The starting design is an antibody Fv that sits against a helix near the N-terminus of its target, the RNA-binding protein KhpA from Lactococcus. All structures and binding changes described here are computed predictions, not observations.

Target sequence: MDLDVQELVLTIVKPLTTDPDSVKIDVVAGEEFTEFHLHVAEQDMGRVIGKQGRIIQAIRTLVYSVPVEGKKIRLLVDK

Starting design: VH: QVQLVQSGAEVKKPGASVKVSCKAFGYIILLLYIHWVRQAPGQGLEWVGWIKVKSGETNYAQKFQGRVTMTRDTSISTAYMELSRLRSDDTAVYYCARWYIFLKLFGIWGQGTMVTVSS VL: DIQMTQSPSSVSASVGDRVTIACRASESISNGLNWYQQRPGKAPQLLIYAADKLLSGVPSRFSGSGSGTDFTLTINSLQPEDFATYYCQQGYSDSLTFGGGTKLEIK

Predicted complex (target, then binder):
């Protein structure tokens, strides 16, 4: 289940970046949420977030629509 | 959410062919790569090849080139592996597995299909 | 092709023991190494990916380490359900290869 979320995020994000090989996800289990911490190269951060966060929010909208069992998920962008 | 369900066990004579099915359940069908991996009794895992379910594109391990054919029916989300000119050392459990393209791992495996080749 | 060499081929241990399984790649695969557990009569199941990332739901007594060519799987405080064969698999190159497996037997 978290593998499918990770694969979906990588499928969306890698084509948006100039350095797709630097795109990584760390998964952190919390009590209420499973957190997916997205890392991108510094030069790609602005493109992934988008103006006023519009790109990352669109990604979240798609990702949070995936049916999952268990804990809710949260997608975070780490510096 | 994604499951792979394989067809039942087969008993074949040398020289025959076998066709094993692998049905995928779930929403992410268009990015689905199905690999086939076999395991002879008491032995390790051996890669046979893969098929992209959407396009039908295939890639076979050289050992099986000319004897294996992988196909699919996209309308029922099913991949097939056919192995021809069977011999006794083809006796194995045949697994289908979903390859995760970006994570580069096998995250979901079918239950396996035992194929027995005996005279 | 990248050859994956597992050692030992088998190990016999008691419940509560610490077991370490090694996997060596014939060339660098960075962190592109996965570990699978196969219980008798069952399909393999993913335990660890990217060398050290534990799949959700896998007990914390399992851990992976290594980078480049040398990798280890460690099971702390072995449990009866850990009786299985363990395989490493490189996902770095387009030619996928598995290690030969390590059969773990409980004394």
């Amino acid at each position: 289940m978290d593998l499918d979320v990770q694969e979906l995020v990588l499928t969306i994000v890698k084509p948006l970046t100039t350095d797709p090989d630097s795109v990584k996800i760390d998964v952190v289990a919390g009590e209420e949420f499973t957190e997916f911490h997205l890392h991108v190269a510094e030069q790609d951060m602005g493109r992934v977030i988008g103006k006023q966060g519009r790109i990352i929010q669109a990604i979240r909208t798609l990702v949070y629509s995936v049916p999952v069992e268990g804990k809710k998920i949260r997608l975070l962008v780490d510096k | 959410q994604v499951q792979l369900v394989q067809s039942g066990a087969e008993v074949k004579k040398p020289g025959a062919s076998v066709k094993v099915s692998c049905k995928a359940f779930g929403y992410i069908i268009l990015l689905l790569y199905i690999h086939w991996v076999r395991q002879a009794p008491g032995q390790g895992l051996e890669w046979v090849g893969w098929i992209k379910v959407k396009s039908g594109e295939t890639n076979y391990a050289q050992k099986f080139q000319g004897r294996v054919t992988m196909t699919r029916d996209t309308s029922i989300s099913t991949a097939y592996m056919e192995l021809s000119r069977l011999r006794s050392d083809d006796t194995a459990v045949y697994y289908c597995a979903r390859w995760y393209i970006f994570l580069k791992l096998f995250g979901i495996w079918g239950q396996g299909t035992m194929v027995t080749v005996s005279s | 092709d990248i050859q994956m060499t597992q050692s030992p081929s088998s190990v016999s241990a008691s419940v509560g023991d610490r077991v370490t399984i090694a996997c060596r790649a014939s060339e660098s695969i960075s962190n592109g190494l996965n570990w699978y557990q196969q219980r008798p009569g069952k399909a393999p199941q993913l335990l660890i990916y990217a060398a050290d990332k534990l799949l959700s739901g896998v007990p914390s007594r399992f851990s992976g380490s290594g980078s480049g060519t040398d990798f280890t799987l460690t099971i702390n405080s072995l449990q009866p359900e850990d009786f299985a064969t363990y395989y490493c698999q490189q996902g770095y190159s387009d030619s996928l290869t598995f290690g030969g497996g390590t059969k773990l037997e409980i004394k």

Numbering is sequential along each chain, not by an antibody scheme. CDR-H3 makes most of the contacts, with residues from VH R98 to VH L105 lying along target L3, D4, Q6, E7, L10, T11 and K14. Beside it, VL L46 and VL L55 rest on target L3, and VL S56 touches target D2. VL Y49 hydrogen-bonds to target Q6, and VL K53 forms a salt bridge with target D26.

Trial 1 assesses VH R98->H, and the variant is predicted to bind far less strongly than the baseline, the best design so far, which here is the starting design. The arginine, at the base of CDR-H3, forms a salt bridge with target D4. With histidine, the Fv has no reliable placement on the target. Histidine is shorter and mostly uncharged, so it probably cannot replace that ion pair. The edit is dropped.

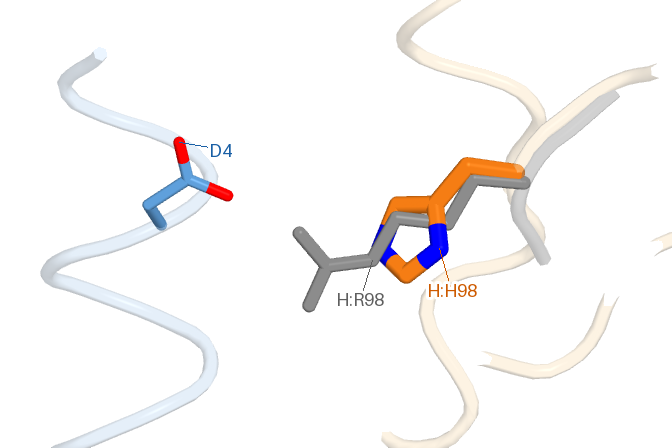
VH R98->H laid onto the baseline pose near target D4, with the old side chain in gray, the new one in orange and the target in blue. Only one of the repeated predictions is pictured each time, with dashes for its possible hydrogen bonds; the discussion ignores those that don't recur across predictions.

In trial 2, the VH R98->N variant, modelled with the target, is seemingly a much weaker binder. Again no dependable pose emerges. Asparagine can donate hydrogen bonds, but it lacks the reach and positive charge of arginine, which suggests that polarity alone does not satisfy target D4. Arginine stays.

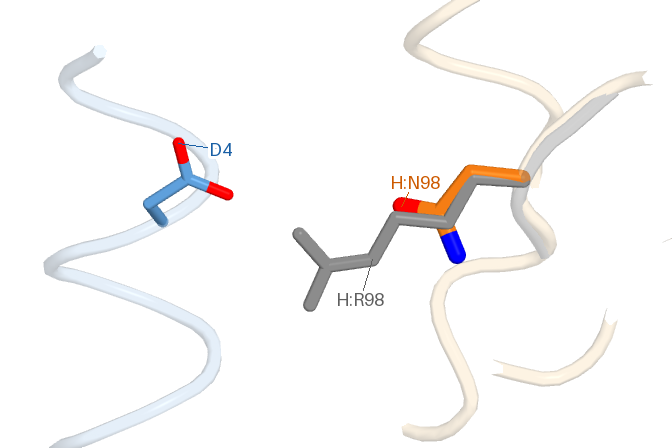
VH R98->N superimposed on the baseline pose, with target D4.

Trial 3, VH L103->P, is predicted to be strongly affinity-reducing. This CDR-H3 leucine lies against target L3, Q6 and L10, while its backbone hydrogen-bonds to target E7. The proline variant cannot be placed with confidence. Proline offers less hydrophobic reach, has no backbone NH and restricts the loop's shape, and any of these could be responsible. The baseline is unchanged.

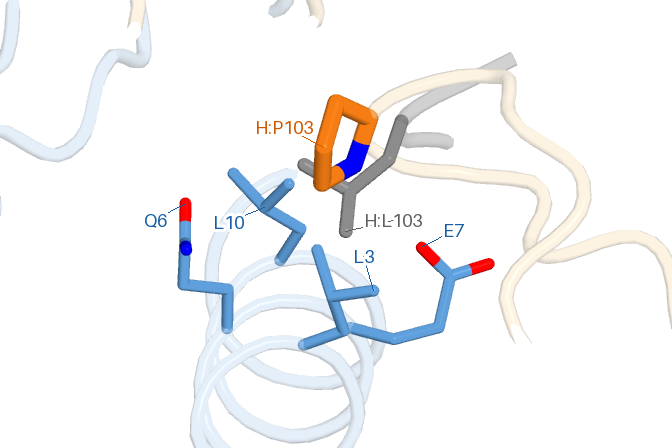
VH L103->P laid onto the baseline pose, with target L3, Q6, E7 and L10.

Trial 4 assesses VH Y100->K, and predicted binding falls far below that of the baseline. The CDR-H3 tyrosine covers target L3, D4 and E7 and hydrogen-bonds to target D4. Lysine might seem a match for those acidic residues, but the variant finds no convincing pose. A flexible charged chain is apparently a poor substitute for the broad ring, and the edit is discarded.

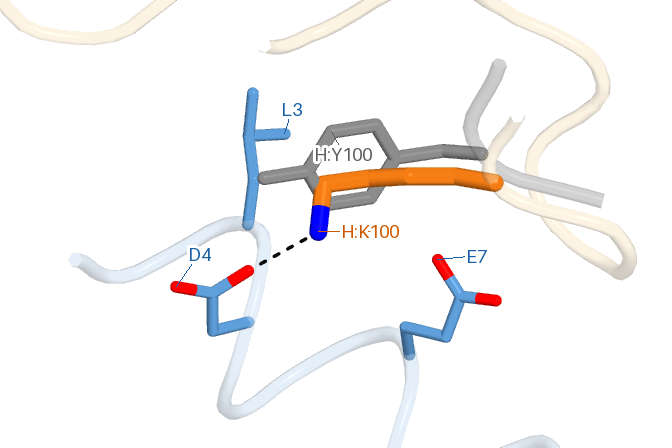
VH Y100->K beside target L3, D4 and E7.

Modelled in complex with the target, the VH I101->E variant of trial 5 appears to be a stronger binder. Both residues make the same backbone hydrogen bond from CDR-H3 to target E7, so the contacts do not explain the gain. Neither side chain has a steady partner on the target, and glutamate may simply suit the surroundings better than a hydrophobic group does. The edit joins the baseline.

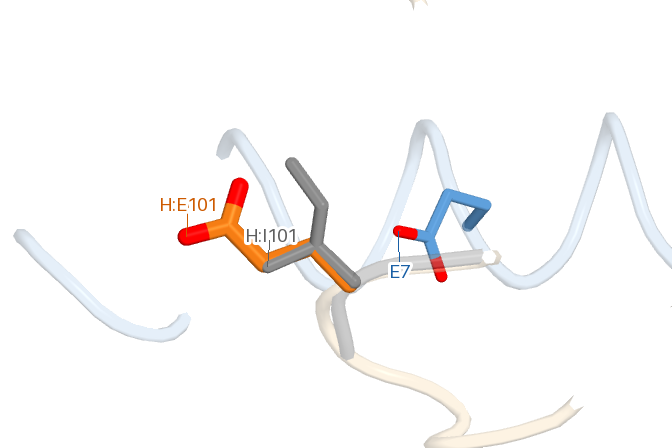
VH I101->E next to target E7.

The prediction for trial 6, VH Y100->Q, is a large loss of affinity. The tyrosine's fit over target L3, D4 and E7 gives way to a complex with no well-defined pose. Glutamine can form hydrogen bonds but has no ring, which hints that the shape of this side chain matters. Tyrosine is kept.

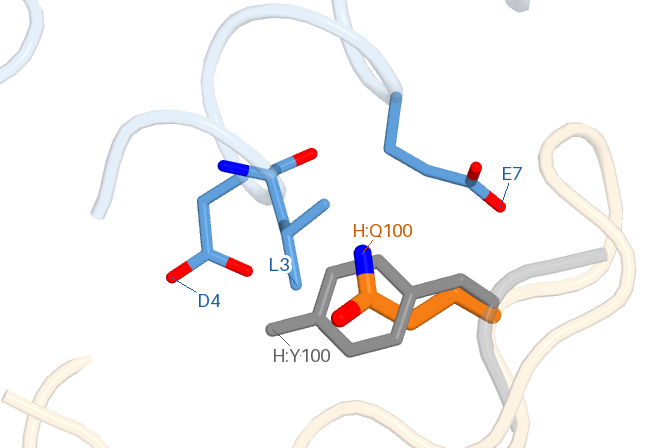
VH Y100->Q with target L3, D4 and E7.

Trial 7 assesses VL Y49->V, and the variant is expected to bind less strongly than the baseline. This framework tyrosine hydrogen-bonds to target Q6, whereas valine makes no consistent contact with the target. Valine is short and has no polar side-chain group, so the missing bond is a likely cause, and a reminder that framework residues can belong to an interface. The edit is not carried forward.

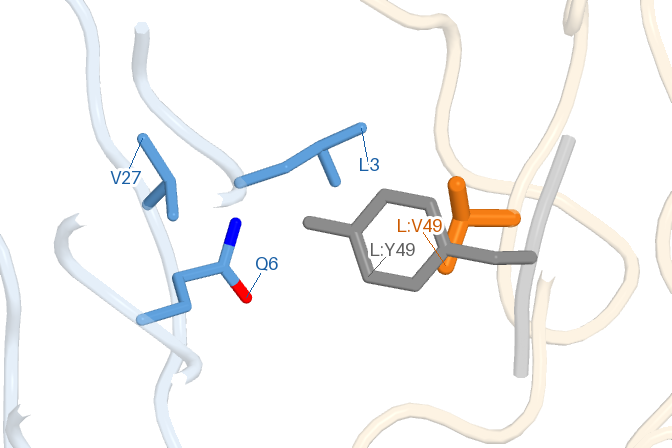
VL Y49->V near target L3, Q6 and V27.

In trial 8, the modelled VH L105->V variant is seemingly a weaker binder. The CDR-H3 leucine is part of the hydrophobic cluster around target L3, and valine no longer touches the target steadily. Both side chains are nonpolar, so the difference probably lies in reach, valine being a carbon shorter. Leucine stays.

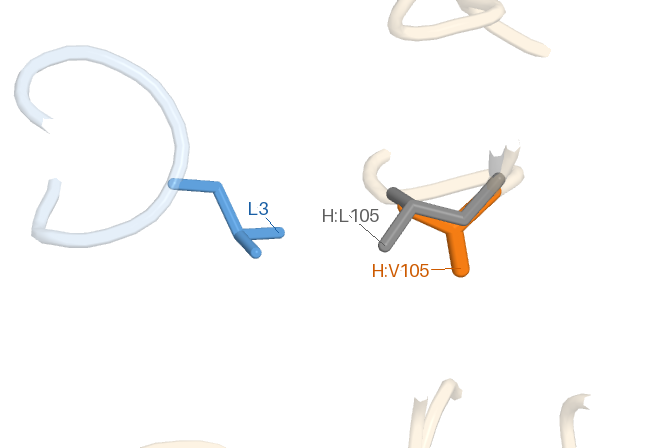
VH L105->V beside target L3.

Trial 9, VH Y100->R, is computed to be strongly affinity-reducing. Where tyrosine lies across target L3, D4 and E7, arginine leaves the Fv without a trustworthy placement. Its flat, charged tip could in principle pair with either acidic residue, but as with lysine, positive charge does not seem to make up for the aromatic ring. The baseline stands.

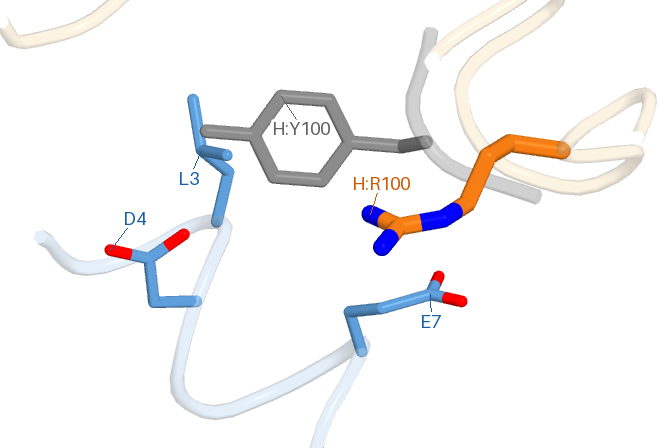
VH Y100->R alongside target L3, D4 and E7.

Trial 10 assesses VH F102->Y, and the variant is predicted to bind about as strongly as the baseline. At this CDR-H3 position, either ring rests on target E7, L10, T11 and K14, and the backbone hydrogen bond to target E7 persists. The added hydroxyl picks up no new partner, which fits the neutral result. The baseline keeps phenylalanine.

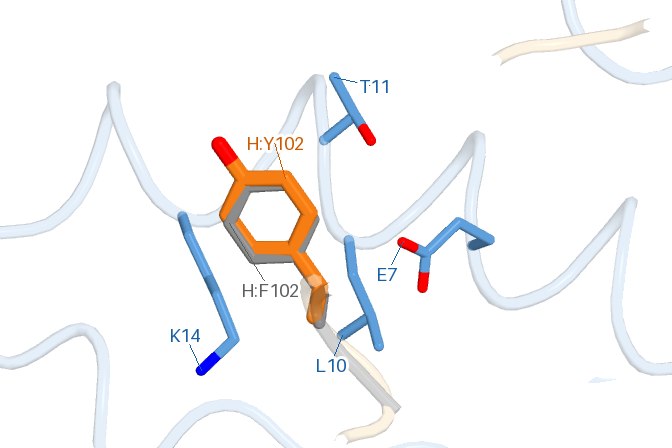
VH F102->Y with target E7, L10, T11 and K14.

The VH K54->D variant of trial 11, modelled with the target, comes out as a stronger binder. Neither residue at this CDR-H2 position holds a steady contact with the target, but new contacts appear in CDR-H1, where VH I29 meets target V66 and VH L30 meets target E7. The effect therefore looks indirect. Reversing the charge may change how the neighbouring loops settle, though the contacts do not show how. The edit is carried forward alongside VH I101->E.

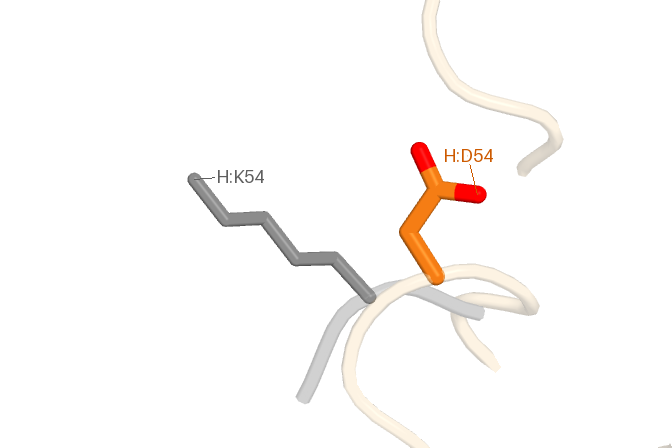
VH K54->D, with no target residue close enough to be drawn.

Trial 12, VH F102->A, is predicted to be affinity-enhancing. Alanine gives up the ring's packing against target E7, T11 and K14 but still touches target L10. Its backbone keeps the hydrogen bond to target E7 and adds one to target K14. A plausible reading is that phenylalanine and tyrosine are similarly bulky, while a small side chain gives the target lysine access to the loop backbone. More side-chain contact is not always better. The edit enters the baseline.

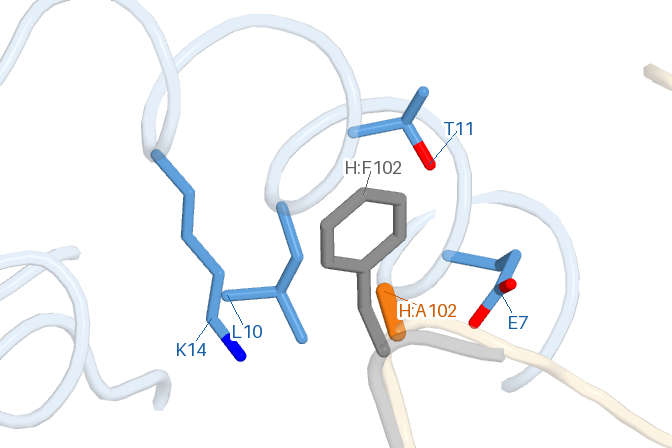
VH F102->A beside target E7, L10, T11 and K14.

Trial 13 assesses VH I29->F, and computed binding is weaker than for the baseline. In the current baseline, this CDR-H1 isoleucine nestles against target D4, L8 and V66. Phenylalanine holds none of these contacts, and the adjacent VH L30 also loses touch with target E7 and L8. The rigid ring is probably too large for the site and displaces that stretch of the loop. Isoleucine is retained.

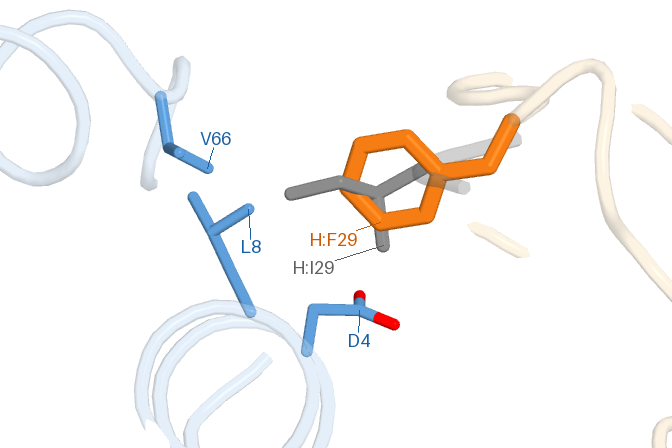
VH I29->F near target D4, L8 and V66.

In trial 14, the modelled VH Y100->V variant is seemingly a far weaker binder. Valine touches only target E7, losing the packing against target L3 and D4 and the hydrogen bond to the latter. In CDR-H1, VH Y27 comes away from target P67, and VH I29 from target D4 and V66. A new salt bridge between VH R98 and target E7 does not compensate. The spread of these losses suggests that the tyrosine helps seat the neighbouring loop too. The edit is dropped.

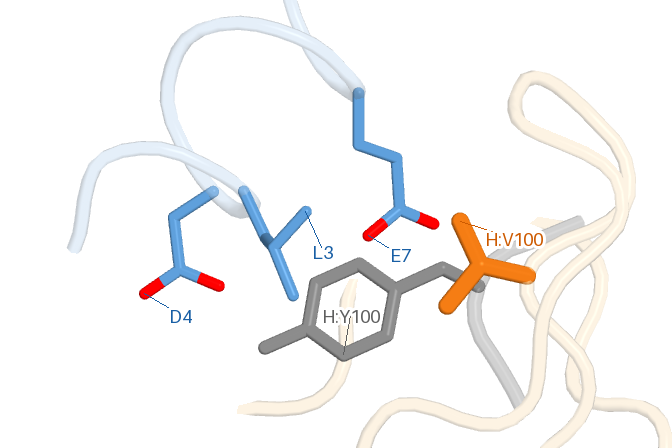
VH Y100->V with target L3, D4 and E7.

The prediction for trial 15, VH Y100->H, is reduced affinity. Histidine still lies against target L3 and E7, but it neither packs against target D4 nor hydrogen-bonds to it. The loss is milder than with lysine, glutamine, arginine or valine, which suggests that an aromatic ring does part of the job and that tyrosine's length and hydroxyl do the rest. Tyrosine stays.

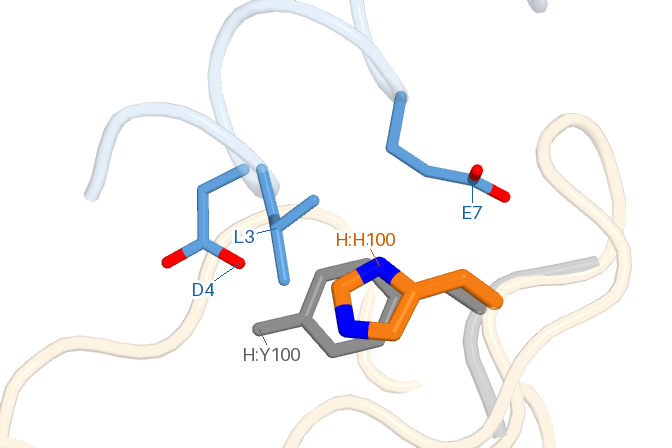
VH Y100->H next to target L3, D4 and E7.

Trial 16 assesses VH L105->V on the updated baseline, and the variant is again predicted to bind less strongly. As before, valine loses the contact with target L3. This time VL K53 gains a hydrogen bond to the backbone of target I25, but that apparently does not offset the gap in the hydrophobic cluster. The edit is set aside.

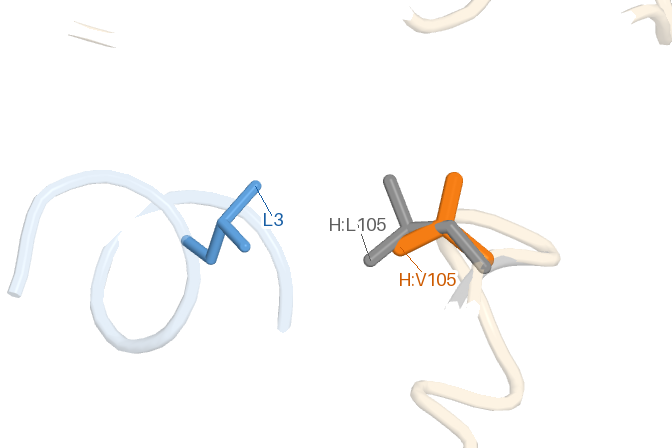
VH L105->V shown with target L3.

Modelled in complex with the target, the VH L105->W variant of trial 17 appears to be a much weaker binder. Tryptophan reaches target L3 as leucine does, but the pose shifts. VH I108 comes into contact with target L3, while VH L103 loses its packing against target L3 and E7, and VL Y49 loses its own against target L3. If valine is too short here, tryptophan seems bulky enough to push its neighbours off the target. Leucine is kept.

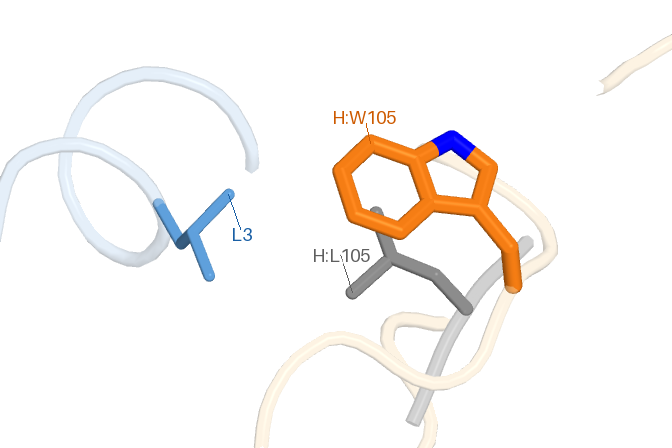
VH L105->W against target L3.

The best design overall is the baseline from trial 12, which carries VH K54->D, VH I101->E and VH F102->A. It is predicted to bind far more strongly than the starting design, and its interface is modelled with confidence.

Final design: VH: QVQLVQSGAEVKKPGASVKVSCKAFGYIILLLYIHWVRQAPGQGLEWVGWIKVDSGETNYAQKFQGRVTMTRDTSISTAYMELSRLRSDDTAVYYCARWYEALKLFGIWGQGTMVTVSS VL: DIQMTQSPSSVSASVGDRVTIACRASESISNGLNWYQQRPGKAPQLLIYAADKLLSGVPSRFSGSGSGTDFTLTINSLQPEDFATYYCQQGYSDSLTFGGGTKLEIK

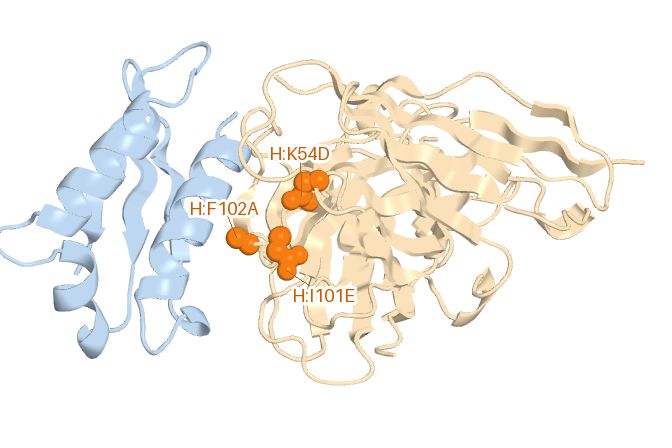
The whole final complex, with the target in pale blue, the binder in pale orange and the side chains from VH K54->D, VH I101->E and VH F102->A as orange spheres.

For this target, the predictions favor a binder that encloses target L3 in a snug hydrophobic cluster and supplies polar partners along the same helix. Target D4 is best served by the long, positive side chain of VH R98 and by the ring and hydroxyl of VH Y100. Around target L3, leucine is favored at VH 103 and VH 105, supported by VL L46, VL L55 and VL Y49, the last of which also hydrogen-bonds to target Q6. The backbone of VH 101 to 103 engages target E7, and a small residue at VH 102 seems to let it bond to target K14 as well.

At the edges, the predictions favor a branched aliphatic residue at VH 29, against target D4, L8 and V66. VH Y27, VH L30 and the salt bridge from VL K53 to target D26 extend the interface, though no trial edits them. Acidic residues are preferred to the starting ones at VH 54 and VH 101, apparently for indirect reasons. The changes to avoid are shortening or neutralizing VH R98, replacing VH Y100 even with a positive residue, putting proline at VH 103, shrinking VL Y49 or VH L105, and forcing a large aromatic into VH 29 or VH 105.